Mutations of a helical minibinder against UPF0310 protein msl3206

A phenylalanine, set beside an arginine in a short helix, marks the site addressed here on UPF0310 protein msl3206 from Mesorhizobium japonicum. The binder has 78 residues, forming an acidic N-terminal loop and three helices. All structures and binding effects described, however plausible, are computed rather than measured.

Target sequence: MSAYWIAVASAQHVRRGRNDGFMQVNHGKAAPLRRVKPGDGIVYYSPTTILGEKDGLQAFTAIGTVRYGKESPYQGEMGGGFTPFRRDVEWAVAEEAPIKPLLDRLDFTAGKSNWGYHLRFGLFEITDHDFRLIAEAMGAPKTLAEATA

Starting binder sequence: GDDEDDSDIEQIAFLFNVLLDLAEERGISAREFERFYGRHFDEIIREFRSILRRSSNLEEAAEFARELFERLYPILRQ

Predicted starting complex, target first:
Amino acid sequence: MSAYWIAVASAQHVRRGRNDGFMQVNHGKAAPLRRVKPGDGIVYYSPTTILGEKDGLQAFTAIGTVRYGKESPYQGEMGGGFTPFRRDVEWAVAEEAPIKPLLDRLDFTAGKSNWGYHLRFGLFEITDHDFRLIAEAMGAPKTLAEATA
Amino acid sequence: GDDEDDSDIEQIAFLFNVLLDLAEERGISAREFERFYGRHFDEIIREFRSILRRSSNLEEAAEFARELFERLYPILRQ
């Protein structure tokens, strides 16, 4: 069975990865990405548009499936000697969706006063229920949830 | 409220993972460290926010986080 994950990054960072078909976490660290396997479902949550700026975005900003072909994370090249670790992702056509209307329905937030607790890990596993709920809120293709099941 | 002040979540996650890297270097599993983090969550978050307030950038924040780890390590290994 595939696992499902939320990764946390600013929307600006997420958009870069979406255009090029990859994901990064924790500023290009390898260790978190080793937990994520080909075929897993990935959702990005973005608290802000730009790192460290308060703009109230608080939205899911990308959703997809980790591609097969590479069993381990690989290093990208970004110039200036920066070589972040990445996984290739098939990003779905989807719209951004705010988290707040979902807080009462998501397994990882429902009934919790500190709903941001797990988000502060930067990468964490979620239930298939939560993945499907987020996919639905983002208007992602129905086949996305079926492909990862 | 907690749900309005989440603009630092990504920065806090960065510092959490600095500590996690250090814990794993010392042979502490991610699961063990996450349990420790959960037990001391309020205290560690206060320390992270203090670090972020004092720091000019994430590299400087990481340096302070390493110092924090050295204070936490004896407690973690009790």

Each design is made from, and compared with, the best binder so far, called the template. All mutations are in the binder.

1. Gly38Phe+Phe41Ile alters helix 2, where Gly38 only grazes target Tyr117 and Phe41 rests against it. Applied to the starting binder, the pair is predicted to be detrimental to binding. Phe38 meets target Tyr117 and Phe121, and Ile41 still reaches Tyr117, but binder Asn17 loses its hydrogen bond to the target backbone. The added ring may not make up for the one removed, and the template is unchanged.

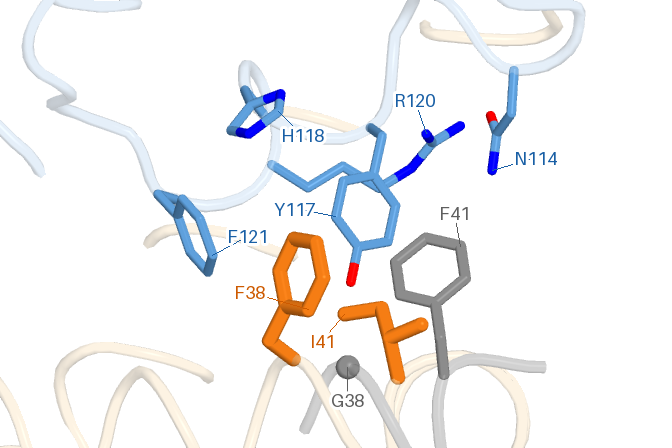
Gly38Phe+Phe41Ile near target Tyr117 and Phe121, with old side chains gray, new ones orange and target residues blue. Throughout, dashed lines are the polar contacts of just the one model drawn; the description keeps to bonds found in a majority of the models.

2. Ile9Asp+Phe41Ile replaces Ile9 of helix 1, which lies against target Leu119 and Arg120, and again the ring beside target Tyr117. As modelled, the pair probably impairs binding, and it is dropped. No reliable placement of the binder emerges, so its contacts are unknown. Burying a charge beside a leucine is one possible cost.

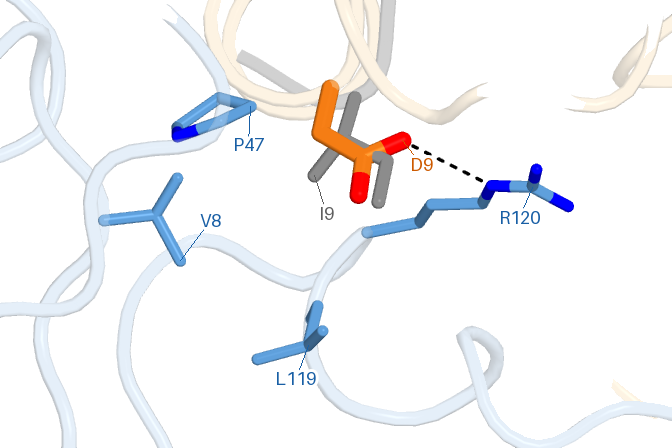
Ile9Asp with target Val8, Pro47, Leu119 and Arg120.

3. Ile9Leu+Ile45Asp changes the same isoleucine along with Ile45 of helix 2, which scarcely reaches target Arg120. In silico, the pair should raise affinity greatly, and it becomes the template. Leu9 keeps target Leu119 and Arg120 and adds Tyr45 and Pro47, while Asp45 forms a salt bridge with Arg120. Better nonpolar fit and charge pairing are both plausible causes, and this design does not separate them.

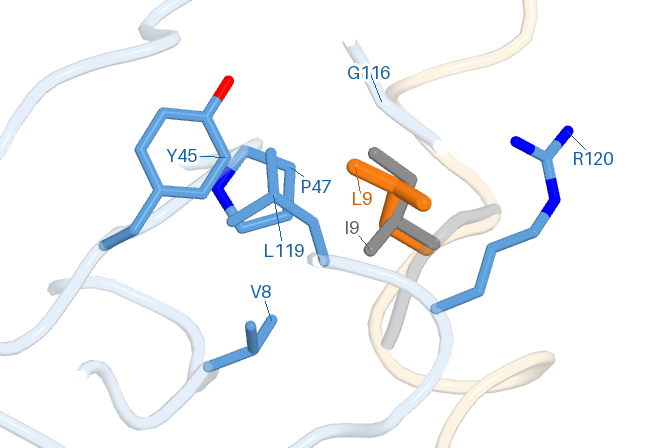
Ile9Leu with target Tyr45, Pro47, Leu119 and Arg120.

4. Asp6Leu+Asn17Gln+Glu34Arg spans the loop and two helices. Asp6 hydrogen-bonds to target Gln58, Asn17 touches target Asn26 and bonds to the Phe121 backbone, and Glu34 lies against target Phe121. The combination is predicted to benefit binding and is carried forward. Leu6 settles on target Trp115 and Gly116, and Gln17 hydrogen-bonds to target Asn26 and reaches Lys29 and Pro32. Binder Glu10 gains a hydrogen bond to target His13, and binder Asp21 a salt bridge to target Lys29. These gains may outweigh placing Arg34 near the like charge of target Arg35.

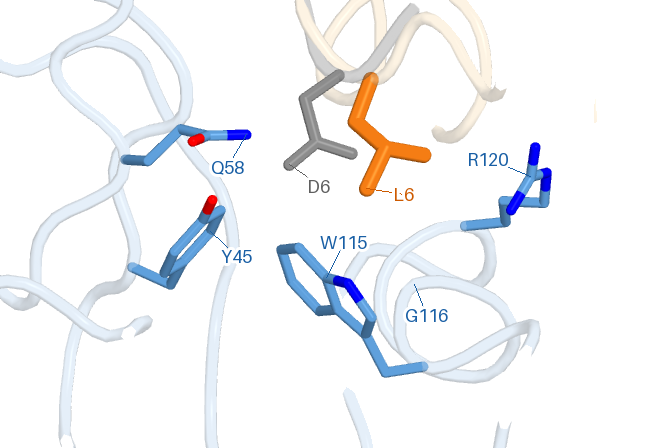
Asp6Leu with target Gln58, Trp115 and Gly116.

5. Phe14Tyr+Arg34Leu changes a ring that contacts target His27 and the arginine beside target Phe121 and Arg35. By computation, the pair probably improves binding, and it becomes the template. Tyr14 extends across target Asn26, His27 and Lys29, while Leu34 stays on target Phe121. The hydrogen bond to target Asn26 passes from binder Gln17 to the backbone of binder Ala13. Wider ring contact, relief of charge repulsion, or both may be responsible.

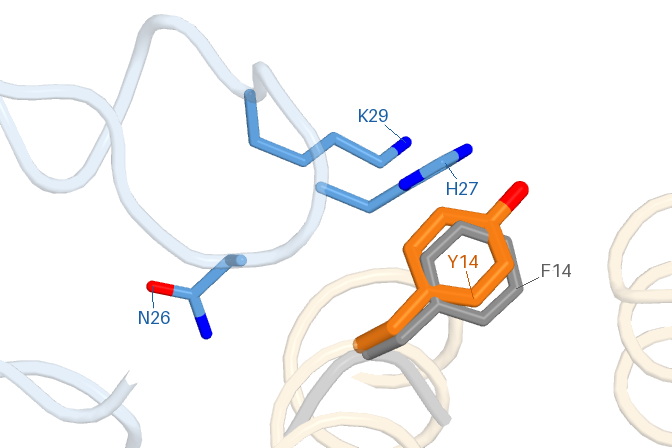
Phe14Tyr with target Asn26, His27 and Lys29.

6. Leu9Trp+Phe16Trp+Tyr37Met alters the center of the interface. Leu9 touches target Pro47, Leu119 and Arg120, Phe16 meets target Phe121, and Tyr37 meets target Tyr117 and Phe121. In silico, the mutations should lower affinity sharply, and they are discarded. The bound arrangement is too uncertain to describe, but the tryptophans may be too bulky for these positions.

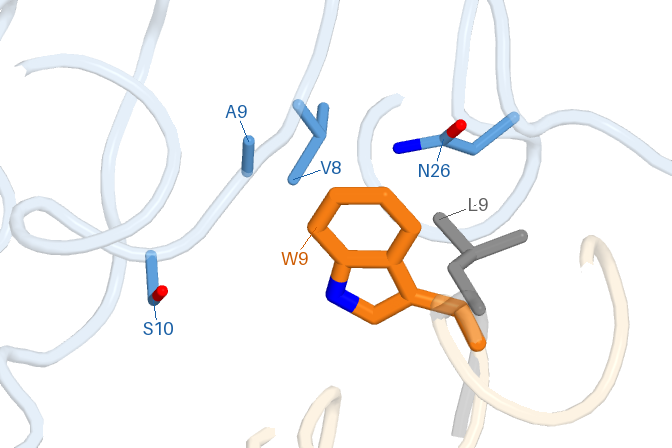
Leu9Trp, with the old binder laid onto the new pose, near target Val8, Ala9, Ser10 and Asn26.

7. Leu6Met+Leu58Tyr replaces the loop leucine on target Trp115 and Gly116 and the helix 3 leucine on target His27. Applied to this template, the pair is predicted to harm binding and is not kept. Both new residues retain those partners, and Tyr58 adds target Leu51. However, binder Tyr14 loses target Asn26, and binder Gly1 loses its backbone hydrogen bond to target Ser113. The larger residue at 58 may disturb Tyr14, since both touch the same histidine.

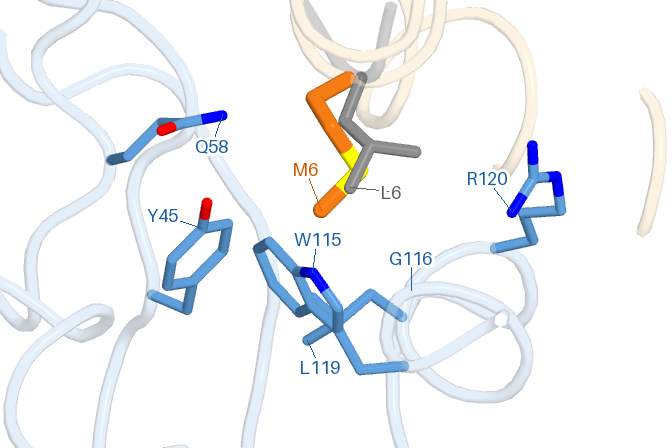
Leu6Met with target Trp115, Gly116 and Leu119.

8. Leu9Ile+Tyr14Phe restores starting residues where Leu9 meets target Pro47, Leu119 and Arg120 and Tyr14 meets target Asn26, His27 and Lys29. In the model, this probably impairs binding, so the template stands. Ile9 keeps its neighbors and adds target Gly116, but Phe14 holds only target His27. Binder Glu10 also loses hydrogen bonds to target Ser10 and His13. The contacts suggest a role for the tyrosine hydroxyl, although its effect is not isolated.

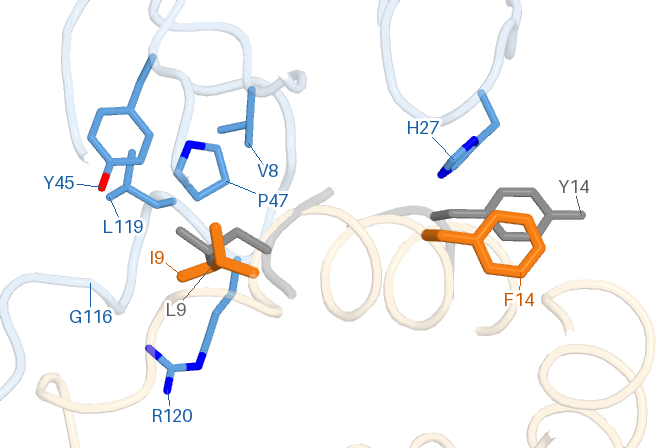
Leu9Ile+Tyr14Phe with target His27, Pro47, Gly116, Leu119 and Arg120.

9. Leu9Ile+Tyr14Phe+Leu76Ile repeats those reversions and changes a helix 3 leucine that has no lasting contact with the target. In silico, the set should lower affinity greatly, and it is dropped. Phe14 again touches only target His27, binder Leu6 loses target Gly116, and Ile76 stays out of the interface. The contacts do not clearly explain why this fares worse than design 8. A β-branched residue at 76 might unsettle the binder's own fold.

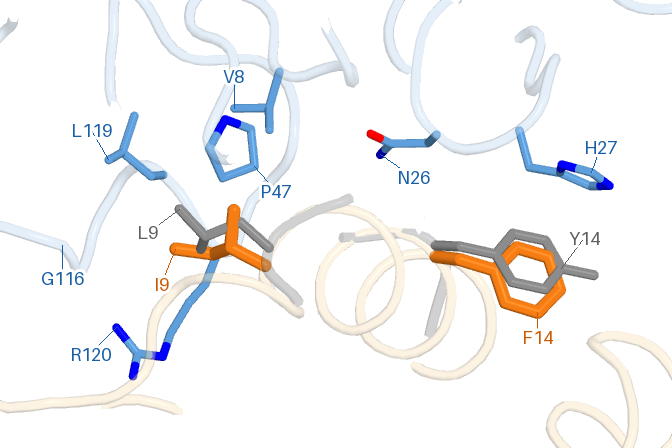
Leu9Ile+Tyr14Phe with target Asn26, His27, Pro47 and Leu119.

10. Leu6Gly+Phe16Ser+Phe41Asn shrinks the side chains covering target Trp115 and Gly116, Phe121, and Tyr117 and Arg120, respectively. The combination is predicted to be highly detrimental to binding and is rejected. Gly6 and Asn41 make only glancing contact, while Ser16 still touches target Phe121 and hydrogen-bonds to the Arg120 backbone. New polar contacts here and at the binder's N-terminus apparently cannot replace the lost nonpolar surface.

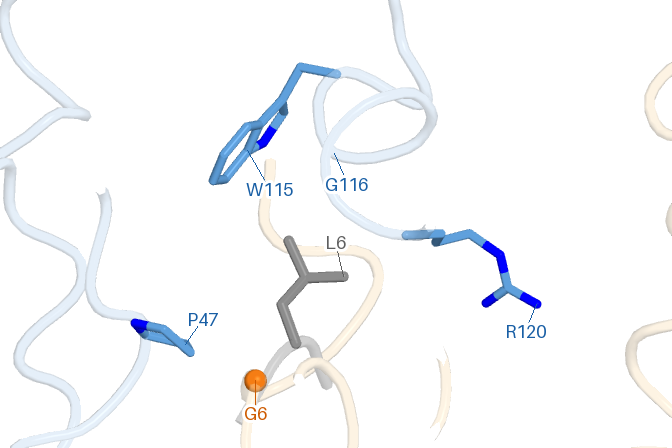
Leu6Gly with target Pro47, Trp115 and Gly116.

11. Leu6Asp+Gln17Asn reverts the leucine on target Trp115 and Gly116 and the glutamine on target Asn26, Lys29 and Pro32. As computed, the pair probably impairs binding severely, and the template is retained. Asp6 hydrogen-bonds to target Tyr45 and Gln58, and Asn17 to target Asn26 and the Phe121 backbone. The packing they give up on target Trp115, Gly116, Lys29 and Pro32 seems to be worth more than these bonds, perhaps because polar groups must shed water to form them.

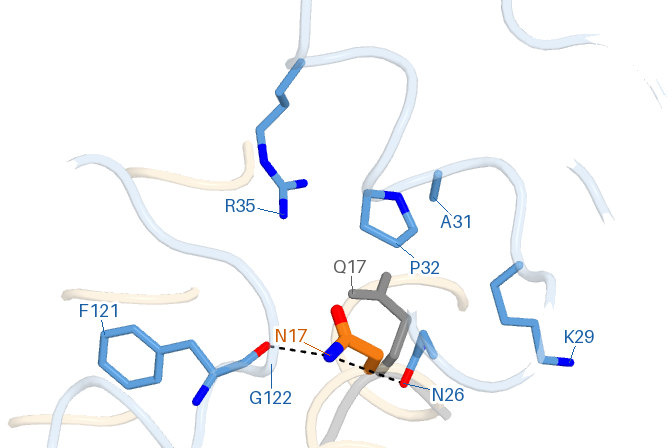
Gln17Asn with target Asn26, Lys29, Pro32 and Phe121.

12. Gly1Asn+Leu58Thr changes the terminal glycine, whose backbone bonds to that of target Ser113, and the leucine against target His27. In silico, the pair should not appreciably alter affinity, and the template stays. Asn1 has no stable partner, Thr58 still meets target His27, and binder Asp2 gains a hydrogen bond to target Trp115. Both positions appear tolerant, though opposing effects could cancel.

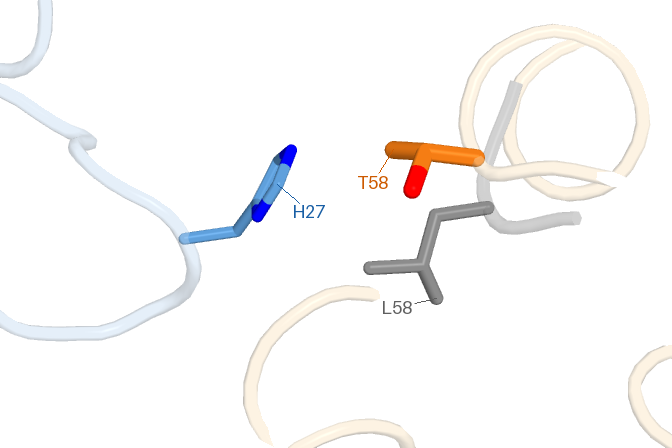
Leu58Thr with target His27.

13. Ser7Glu+Gln17Asn+Arg66Leu alters Ser7 beside target Lys54, Gln17 on target Asn26, Lys29 and Pro32, and Arg66, which lacks a regular target partner. Applied to the template, the set is predicted to be strongly detrimental to binding and is not adopted. Glu7 hydrogen-bonds to the backbone of target Asp55 and Gly56 but approaches the negative charge of Asp55. Asn17 gives up target Lys29 and Pro32, and Leu66 stays off the interface. Repulsion may compound the lost packing, and an effect on the binder's fold cannot be excluded.

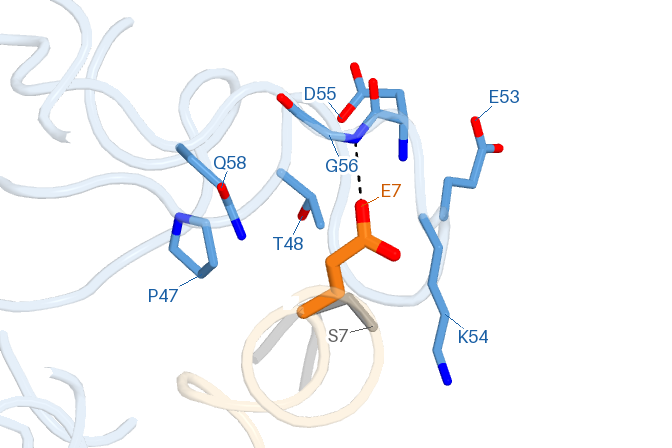
Ser7Glu with target Thr48, Lys54, Asp55 and Gly56.

14. Leu9Ile+Tyr14Phe+Gln17Asn returns helix 1 to its starting sequence. Leu9 lies on target Pro47, Leu119 and Arg120, and the other two residues share target Asn26 and Lys29. In the model, the reversions probably impair binding and are set aside. Ile9 loses target Pro47, and neither Phe14 nor Asn17 reaches target Lys29, which may account for the decline. Its size resembles that in design 8, so Gln17Asn adds no obvious penalty here.

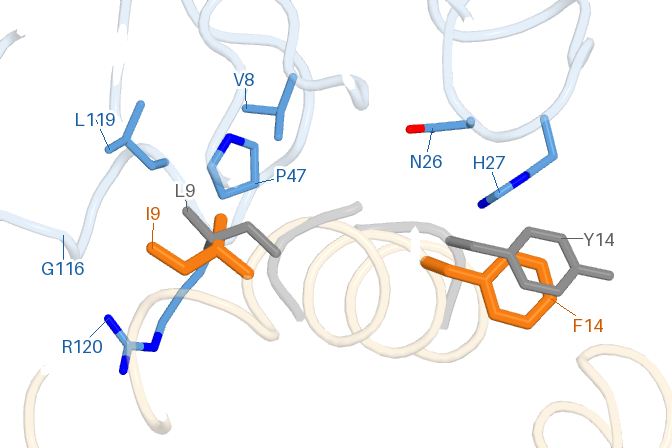
Leu9Ile+Tyr14Phe with target Asn26, His27, Pro47 and Arg120.

15. Tyr14Phe+Gln17Asn+Phe64Lys changes the same residues on target Asn26 and Lys29, together with Phe64 of helix 3, which makes no persistent target contact. In silico, the set should lower affinity, and it is not kept. Phe14 touches only target His27, Asn17 trades target Lys29 and Pro32 for a bond to the Phe121 backbone, and Lys64 finds no target partner. Binder Glu10 loses hydrogen bonds to target Ser10 and His13. Reduced contact along helix 1 is a likely contributor.

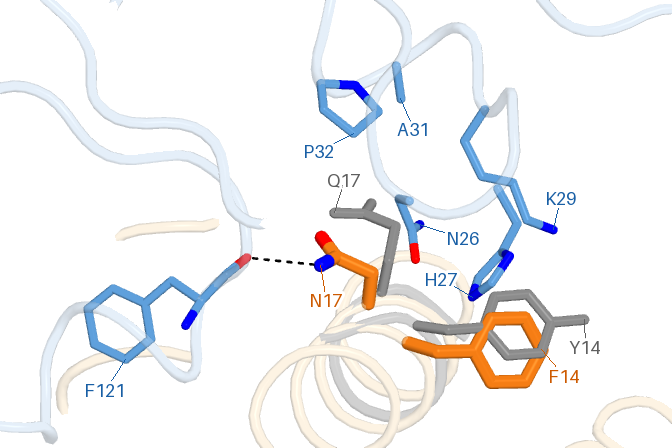
Tyr14Phe+Gln17Asn with target Asn26, His27, Lys29 and Pro32.

The best binder overall is design 5, which carries Asp6Leu+Ile9Leu+Phe14Tyr+Asn17Gln+Glu34Leu+Ile45Asp. It is predicted to bind far better than the starting binder, and its interface is modelled with confidence.

Final binder sequence: GDDEDLSDLEQIAYLFQVLLDLAEERGISAREFLRFYGRHFDEIDREFRSILRRSSNLEEAAEFARELFERLYPILRQ

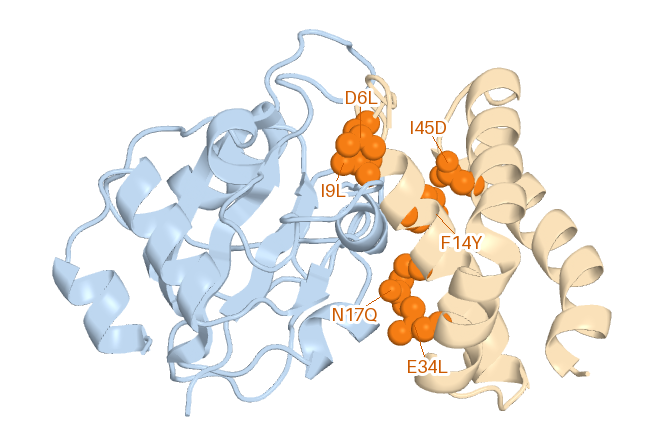
The whole final complex, with the target pale blue, the binder pale orange and side chains that differ from the start as orange spheres.

The predictions favor a binder that covers the target from Trp115 to Phe121 with nonpolar side chains: leucines at binder positions 6, 9 and 34, and aromatic rings at 16, 37 and 41. They also favor an aspartate at 45 to pair with target Arg120. On the more polar side of the site, binder Tyr14 and Gln17 together span target Asn26, His27, Lys29 and Pro32. Binder Asp21 pairs with that lysine, and binder Glu10 hydrogen-bonds to target Ser10 and His13. Binder positions 1 and 58 appear more permissive.

Because the mutations come in groups, these preferences describe combinations more securely than single residues. The predictions disfavor designs with aspartate or tryptophan at binder position 9, small or polar replacements at 6, 16 and 41, or shorter side chains at 14 and 17. A glutamate at 7, close to target Asp55, also appears unfavorable, and even a conservative change outside the interface can carry a predicted cost. Overall, this target is expected to prefer well-fitted packing and complementary charge to extra hydrogen bonds gained at their expense.